Our target is a phage head closure protein from Epibacterium ulvae: MHLIERVEFHSPLEERDRLGGRKPRWNSEFPTRAAFQYLRGGEKVLAGRIAGTQTLIATIRKSDLSDGVENSWMMLDRATGKEYAIRGIEPNRDKPRQYLDILCETVT

Our starting binder is an antibody Fv: VH: EVQLVQSGAEVKKPGSSVKVSCKASGYSISKLIIHWVRQAPGQSLEWIGYILHGDDLYDYNQKFKNRATLTVDNPTNTAYMELSSLRSEDTAFYYCVNIKKVLYYWGQGTLVTVSS VL: DIQLTQSPSTLSASVGDRVTITCRASESLDRSFTENLTWFQQKPGKAPKLLMYAISYLASGVPSRFSGSGSGTEFTLTISSLQPDDFATYYCQQIWFFTLSFGQGTKVEVK

This is the structural model for those sequences.
Amino acid sequence: MHLIERVEFHSPLEERDRLGGRKPRWNSEFPTRAAFQYLRGGEKVLAGRIAGTQTLIATIRKSDLSDGVENSWMMLDRATGKEYAIRGIEPNRDKPRQYLDILCETVT
Amino acid sequence: EVQLVQSGAEVKKPGSSVKVSCKASGYSISKLIIHWVRQAPGQSLEWIGYILHGDDLYDYNQKFKNRATLTVDNPTNTAYMELSSLRSEDTAFYYCVNIKKVLYYWGQGTLVTVSS
Amino acid sequence: DIQLTQSPSTLSASVGDRVTITCRASESLDRSFTENLTWFQQKPGKAPKLLMYAISYLASGVPSRFSGSGSGTEFTLTISSLQPDDFATYYCQQIWFFTLSFGQGTKVEVK
């Protein structure tokens, strides 16, 4: 497994802004390396009906830090600055004790 | 709670190297994100870099990339910051710090004095 | 990378004064992960102490006379009624891709 991408995971900040802020707040949880597998939807997705949406599987190493990742968290791609919502988390099919597969979808 | 204990003060000559240690207790150092920060007397804090040893991940402030080396020794649960080619401008307090979410766990600081 | 500039560099004040310290960022911090603007208090010979996080949230044990606000490129730390324990140097700080950026500091000293 060649984990060449640099990513970061951010969890929702549980405490609200004192002023009732309109923007979500995030804890910077941990950086890690990932391998990206870009997923292509059916022809309907390729026809541009899902504007700006990119779906990928990010494979990352299992660790005490990565085992804490939840669907409410966000993944950030360091190279592009793109933010991804986490849609699913599963053990890697081939090496389930070593890697996690994270289904990611771009946020608007 | 992470506790970080650093090595004692050092006096160094220009051109030499220094290696500051940061021993963790309560957690395995390989699983901690360890930042290194320095502060020259009367000056602001300056980020040197970080290491996450268990994931073989690190970054350096570009200013220090050619002179600073961050390492971890797992058997002793200790992180190290080595700074080479020392100059008088490198006289500072050096801190290791672990950041967990919004919380900061600082070492007590290590004074490195560079003088002839 | 993001540069943080504080003003004033030094502030002379008396006990009971309202004190306001400004931190200006070189780029807008209105992105999701950059809204973790942090304030530290530091006294001579000691490591910085976490004062506020995420712009406006008080750290544990910090008195309510401290408050923070701001958005975009401009952020403030306010002490509503300065106490003797508050004479210190204050730093703003931000994390960007696990890179730490610090303001140059604001020293609050006795008038």
């Amino acid at each position: 497994m060649h984990l060449i991408e640099r990513v970061e995971f951010h969890s929702p900040l549980e405490e609200r802004d004192r002023l009732g802020g309109r923007k979500p707040r995030w804890n910077s949880e941990f950086p890690t390396r990932a391998a990206f597998q870009y997923l292509r939807g059916g022809e309907k997705v390729l026809a541009g009906r899902i504007a700006g949406t990119q779906t990928l599987i990010a494979t990352i190493r299992k660790s005490d830090l990565s085992d804490g990742v939840e669907n409410s968290w966000m993944m950030l791609d360091r190279a592009t600055g793109k933010e991804y919502a986490i849609r699913g988390i599963e053990p890697n099919r081939d090496k389930p004790r070593q890697y996690l597969d994270i289904l990611c979808e771009t946020v608007t | 709670e992470v506790q970080l204990v650093q090595s004692g003060a050092e006096v160094k000559k220009p051109g030499s190297s220094v290696k500051v240690s940061c021993k963790a207790s309560g957690y395995s150092i390989s699983k901690l994100i360890i930042h290194w920060v320095r502060q020259a007397p009367g000056q602001s804090l300056e980020w040197i870099g970080y290491i996450l040893h268990g994931d073989d991940l690190y970054d350096y402030n570009q200013k220090f990339k050619n002179r600073a080396t961050l390492t971890v020794d797992n058997p002793t649960n200790t992180a190290y910051m080595e700074l080479s080619s020392l100059r008088s401008e490198d006289t500072a307090f050096y801190y290791c710090v672990n950041i967990k979410k919004v919380l900061y766990y600082w070492g007590q600081g290590t004074l490195v004095t560079v003088s002839s | 990378d993001i540069q943080l500039t504080q003003s004033p560099s030094t502030l002379s004040a008396s006990v009971g004064d309202r004190v306001t310290i400004t931190c200006r960022a070189s780029e807008s911090l209105d992105r999701s992960f950059t809204e973790n603007l942090t304030w530290f208090q530091q006294k001579p010979g000691k490591a910085p102490k976490l004062l506020m996080y995420a712009i406006s949230y008080l750290a544990s044990g910090v008195p309510s006379r401290f408050s923070g606000s701001g958005s975009g490129t401009e952020f403030t730390l306010t002490i509503s009624s300065l106490q003797p324990d508050d004479f210190a140097t204050y730093y703003c700080q931000q994390i960007w891709f696990f890179t730490l950026s610090f303001g140059q500091g604001t020293k609050v000293e006795v008038k």

The site spans target strands carrying Arg6, Glu8, Trp26 through Arg33, and Leu76, with loops and helical Leu65 alongside. Binder residues are marked VH or VL and numbered sequentially along each chain; unmarked residues are the target's. Every structure and binding effect here is a computed estimate, and nothing has been measured.

The design bearing VL Leu29Pro/Ser32Glu is predicted to underperform the starting one, which remains our working design. VL position 29 makes no lasting contact either way. VL Ser32 rests against Trp26 and hydrogen-bonds to Glu83, whereas glutamate loses that bond and only grazes Trp26. Repulsion from Glu83 may contribute, as may proline constraining the loop.

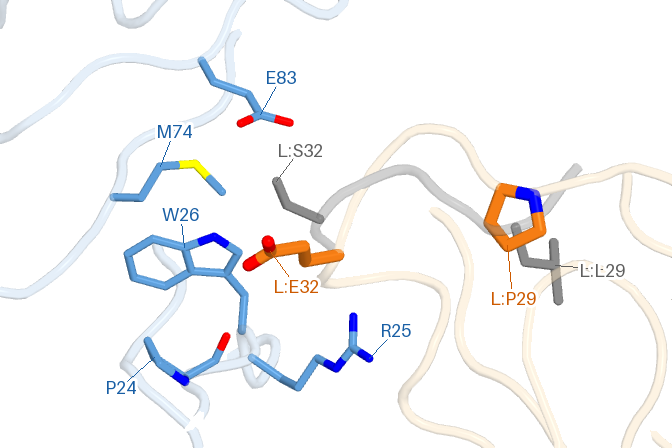
VL Leu29Pro/Ser32Glu near Trp26 and Glu83, with old side chains gray, new ones orange and target residues blue. Here and below, any dashes link polar atoms that lie close in one sampled model; the text goes by what most predictions agree on, which may be fewer bonds.

The design bearing VL Tyr53Trp/Phe97Asn is expected to stick far worse than the working design. At VL framework position 53, a hydrogen bond to Glu15 gives way to contact with Leu13. In CDR-L3, VL Phe97 lies against Glu8, Leu76 and Arg78; small, polar asparagine loses Leu76, plausibly leaving a hydrophobic patch uncovered.

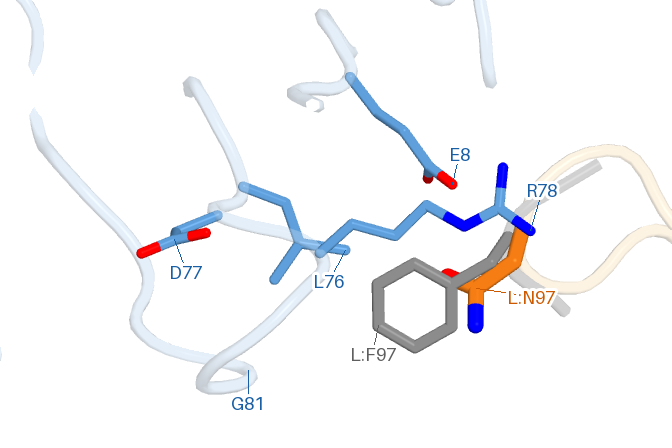
VL Phe97Asn beside Glu8, Leu76 and Arg78.

Introduce VH Tyr50Asp/VL Ile55Leu and you get a large predicted decline in binding. VH Tyr50, in CDR-H2, hydrogen-bonds to Arg6 and leans on Pro31, and aspartate does neither. VL position 55 only brushes the target with either side chain, so the missing ring is the likelier cause.

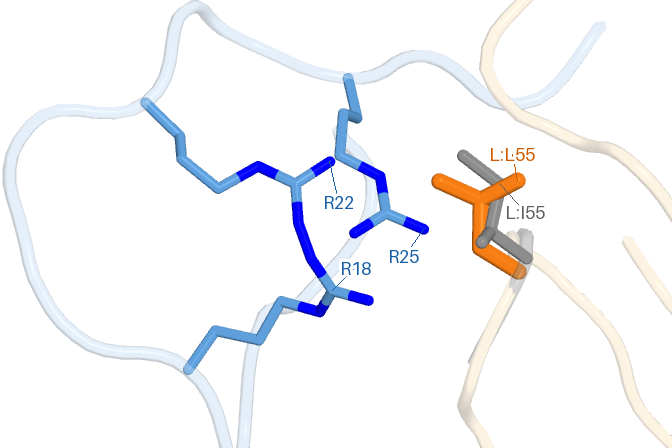
VL Ile55Leu near Arg22 and Arg25.

Against the working design, VL Asn36Tyr/Phe97Arg loses heavily on predicted affinity. The tyrosine extends VL Asn36's hydrogen bonding from the Trp26 backbone to Asn27 and Ser28. The arginine bonds to Arg78's backbone but abandons Leu76. Added hydrogen bonds apparently do not make up for what is lost.

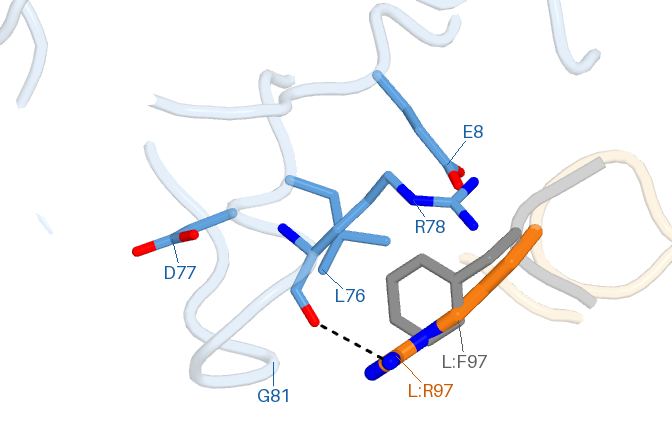
VL Phe97Arg among Glu8, Leu76 and Arg78.

With VH Leu57Phe/VL Tyr53Arg, binding would probably be compromised. The arginine turns the hydrogen bond to Glu15 into a salt bridge. But where VH Leu57 nestles among Arg6, Pro31, Thr32 and Arg33, phenylalanine keeps only Thr32 and reaches toward Arg61, perhaps too bulky for the niche.

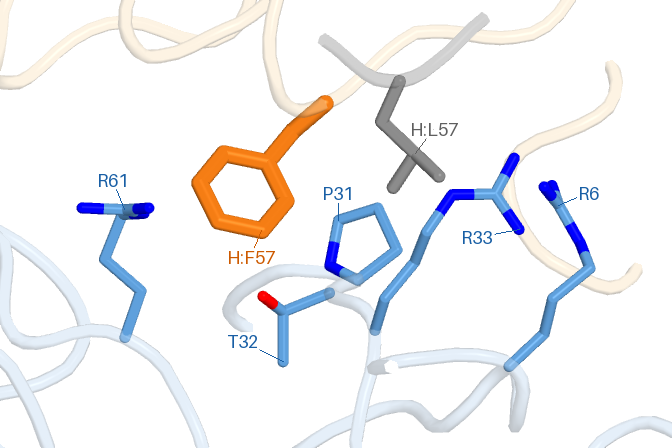
VH Leu57Phe with Arg6, Pro31, Thr32 and Arg61.

The affinity of VH Tyr58Thr/VL Phe97Tyr is estimated to be close to the working design's, so we leave both edits behind. VH Tyr58 only skims Arg6, leaving threonine little to lose. Tyrosine at VL 97 gives up Glu8 but holds Leu76 and Arg78, suggesting that an aromatic ring is what suits this spot.

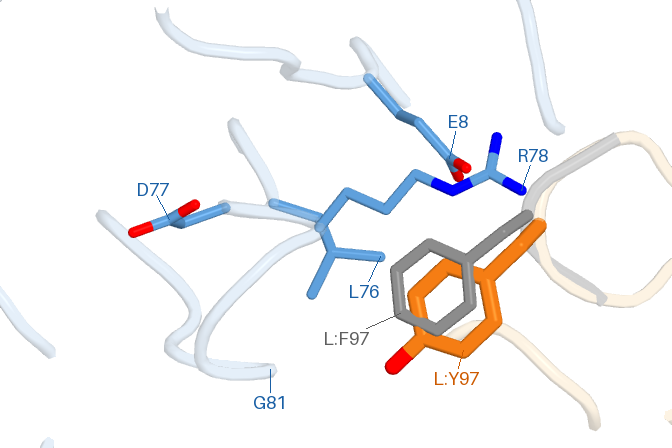
VL Phe97Tyr beside Leu76 and Arg78.

The design bearing VH Leu57Gln/Asp59Ser is predicted to underperform the working design. Glutamine retains only Thr32 of the leucine's neighbours, and serine forfeits VH Asp59's salt bridges to Arg6 and Arg78. Either loss, of nonpolar packing or of charge, could be responsible.

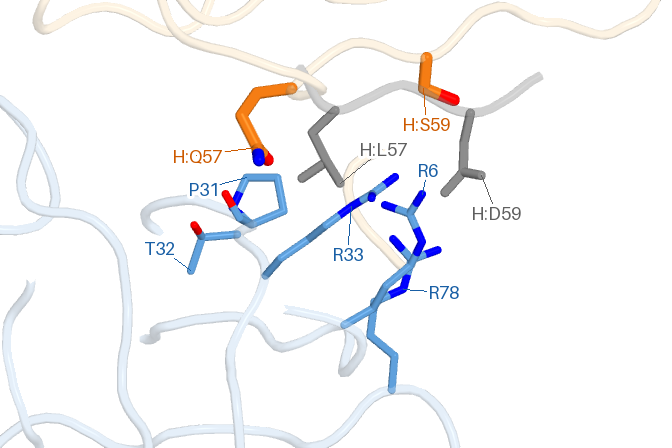
VH Leu57Gln/Asp59Ser facing Arg6, Pro31, Thr32 and Arg78.

The design bearing VH Asp56Tyr/VL Tyr57His is expected to stick less well than the working design. VH position 56 hardly meets Arg33 either way. VL Tyr57, in CDR-L2, lies along Leu13 and Glu15 through Asp17, hydrogen-bonding to the loop's backbone. The shorter histidine merely rests on Glu15, which may explain the drop in this pose.

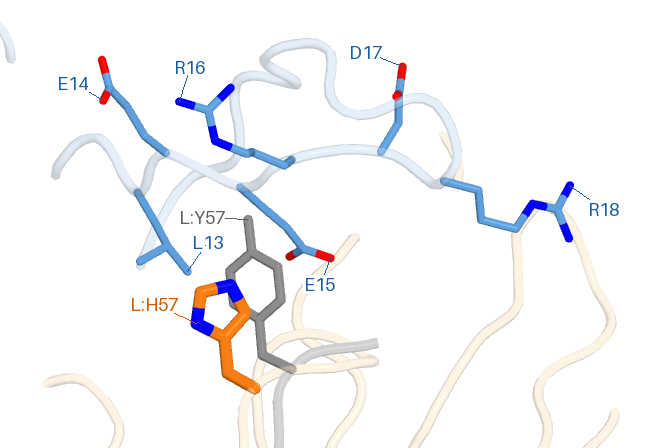
VL Tyr57His along the target loop from Leu13 to Arg18.

Introduce VH Tyr58Asp/VL Ser56Asp and you get a predicted improvement in binding, making this our working design. VL Ser56 scarcely reaches the target, but aspartate forms salt bridges with Arg22 and Arg25. VH Asp58 has no stable contact yet, and the salt bridge from VH Lys31 to Asp64 goes. Matching the basic loop's charge is the likeliest benefit, though the edits are not tested apart.

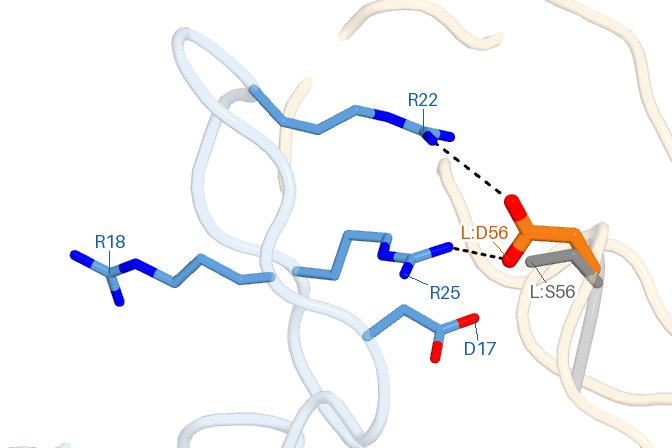
VL Ser56Asp with Arg22 and Arg25.

Against the new working design, VH Ile33Phe/VL Phe98Tyr loses on predicted affinity. VH position 33 trades Phe30 for Pro31 and Leu65. VL Phe98 spreads across Glu8 and Ser28 through Pro31; tyrosine bonds to the Glu29 backbone but leaves Glu8 and Ser28. The whole binder shifts, perhaps to accommodate the extra bulk, so blame is hard to assign.

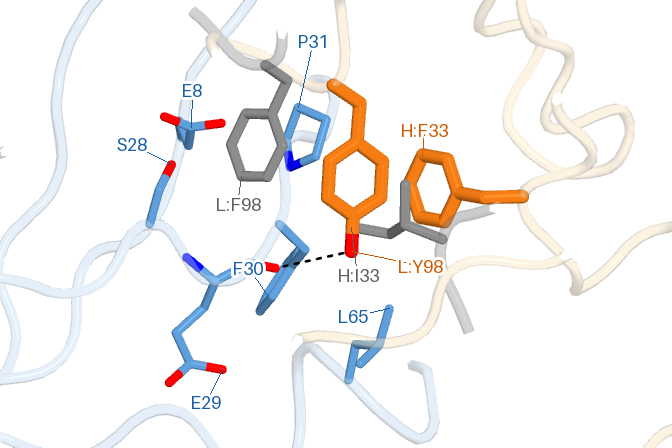
VH Ile33Phe/VL Phe98Tyr around Glu8, Phe30, Pro31 and Leu65.

With VH Gly54Glu/Leu57Val, binding would probably be improved, and we carry both edits forward. The glutamate only grazes Ser63, much as glycine grazed Arg61. Valine keeps Arg6, Pro31 and Thr32 but releases Arg33, which now forms a salt bridge with VH Asp56 and a hydrogen bond to its backbone. The smaller side chain may let the loop settle closer, though the glutamate could contribute too.

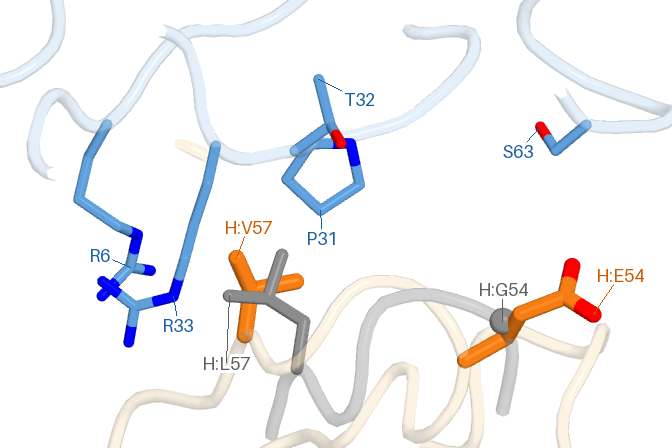
VH Gly54Glu/Leu57Val near Arg6, Pro31, Thr32, Arg33 and Ser63.

The affinity of VH Asp55Phe/VL Phe33Val is estimated to be near the working design's, and we keep neither edit. At VH 55, a hydrogen bond to Thr32 is exchanged for broader packing that takes in Phe30 and Leu65. VL position 33 moves from Leu76 and Glu83 to His10, Trp26 and Met74. VH Asp56 also loses its salt bridge, so gains and losses may cancel.

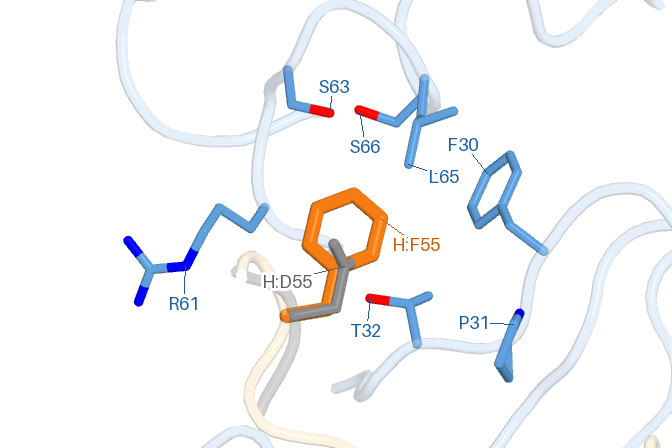
VH Asp55Phe among Phe30, Thr32, Arg61 and Leu65.

The design bearing VH Tyr50Phe/VL Phe98Tyr is predicted to underperform the working design. Without its hydroxyl, the ring at VH 50 keeps Pro31 but loses the bond to Arg6, and VH Asp59 lets go of Arg6 too. VL Tyr98 keeps most of its packing and adds bonds to the backbone from Ser28 to Phe30. Burying that hydroxyl may cost more than the bonds repay.

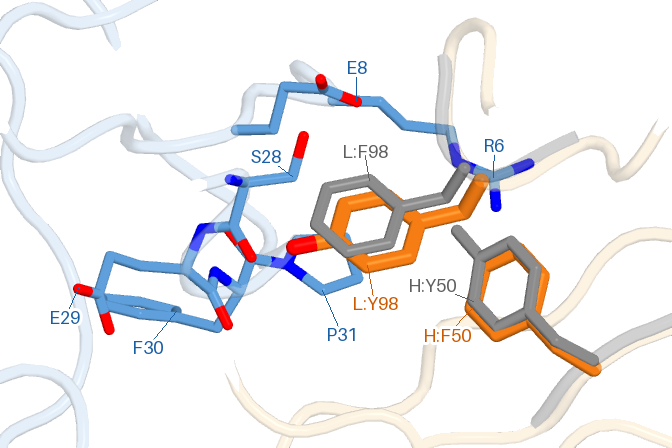
VH Tyr50Phe/VL Phe98Tyr with Arg6 and Ser28 through Pro31.

The design bearing VL Arg31Gly/Thr34Tyr is expected to stick about as well as the working design, which stays. VL position 31, in CDR-L1, is marginal with either residue. Tyrosine reaches Leu76 where threonine had no firm contact, but other binder rings already cover that leucine, which may be why little changes.

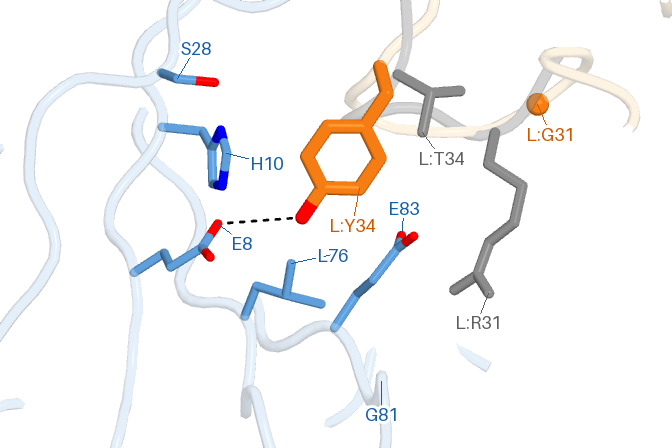
VL Arg31Gly/Thr34Tyr near Leu76 and Glu83.

Introduce VH Asp55Asn/VL Tyr57Met and you get no real shift in predicted binding, so we adopt neither. Asparagine preserves the hydrogen bond to Thr32 and adds one to the Pro31 backbone, suggesting charge is dispensable here. Methionine makes no lasting contact, but by now VL Tyr57 itself only skirts the target.

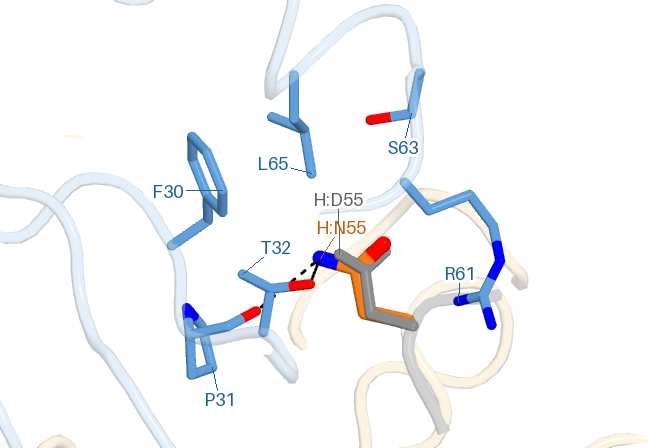
VH Asp55Asn beside Pro31 and Thr32.

Against the working design, VH Asp59Thr/VL Phe98Gln loses on predicted affinity. Threonine cannot make the salt bridges to Arg6 and Arg78. Glutamine hydrogen-bonds to Ser28 and still meets Pro31, but gives up the ring's packing against Glu8, Glu29 and Phe30. Both losses plausibly count.

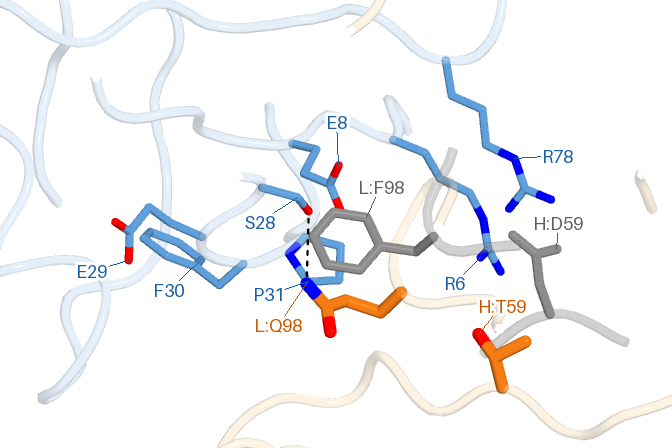
VH Asp59Thr/VL Phe98Gln facing Arg6, Arg78 and Ser28 through Pro31.

With VH Ile33Leu/Tyr50Phe, binding would probably be about unchanged, and the working design stands. Leucine keeps Pro31 and loses Phe30. Phenylalanine again holds Pro31 while the links to Arg6 fall away. So the ring at VH 50 seems to matter more than its hydroxyl, and suspicion for the earlier decline with this edit falls on VL Phe98Tyr.

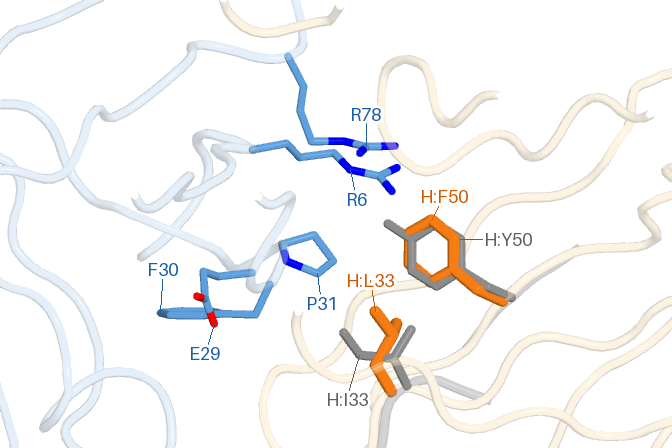
VH Ile33Leu/Tyr50Phe near Arg6, Phe30 and Pro31.

The best design overall combines VH Gly54Glu/Leu57Val/Tyr58Asp with VL Ser56Asp: VH: EVQLVQSGAEVKKPGSSVKVSCKASGYSISKLIIHWVRQAPGQSLEWIGYILHEDDVDDYNQKFKNRATLTVDNPTNTAYMELSSLRSEDTAFYYCVNIKKVLYYWGQGTLVTVSS VL: DIQLTQSPSTLSASVGDRVTITCRASESLDRSFTENLTWFQQKPGKAPKLLMYAIDYLASGVPSRFSGSGSGTEFTLTISSLQPDDFATYYCQQIWFFTLSFGQGTKVEVK

It is predicted to bind far better than the start, with a confidently modelled interface in which the VH Asp58 backbone also hydrogen-bonds to Arg6.

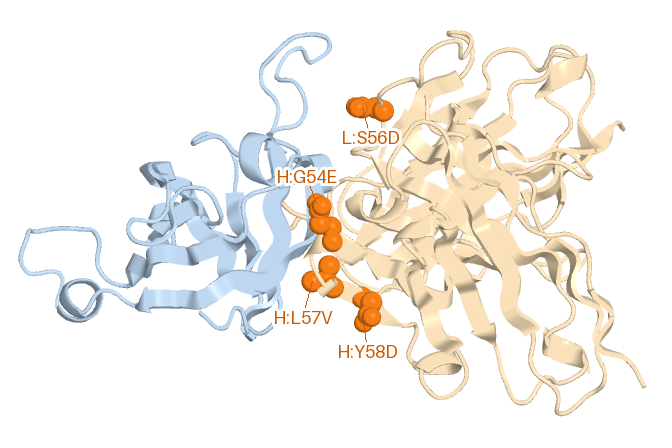
The final complex, with the target pale blue, the binder pale orange and side chains that differ from the start as orange spheres.

So what does this target want? Bearing in mind that the edits come in pairs, the predictions favor an aromatic core: phenylalanine at VL 98 across Ser28 through Pro31, and phenylalanine or tyrosine both at VL 97 on Leu76 and at VH 50 on Pro31. Beside these they favor aliphatic side chains, compact valine at VH 57 and isoleucine or leucine at VH 33.

Around that core they favor acids facing the target's arginines: VL Asp56 for Arg22 and Arg25, VH Asp59 for Arg6 and Arg78, and VH Asp56 for Arg33. VH 55 and VL 31 and 34 look more forgiving.

The predictions argue against swapping core rings for polar or charged side chains, adding a hydroxyl at VL 98, putting bulk or polarity at VH 57, removing the charge at VH 59, or placing an acid at VL 32 beside Glu83. Extra hydrogen bonds alone are no promise of better predicted binding.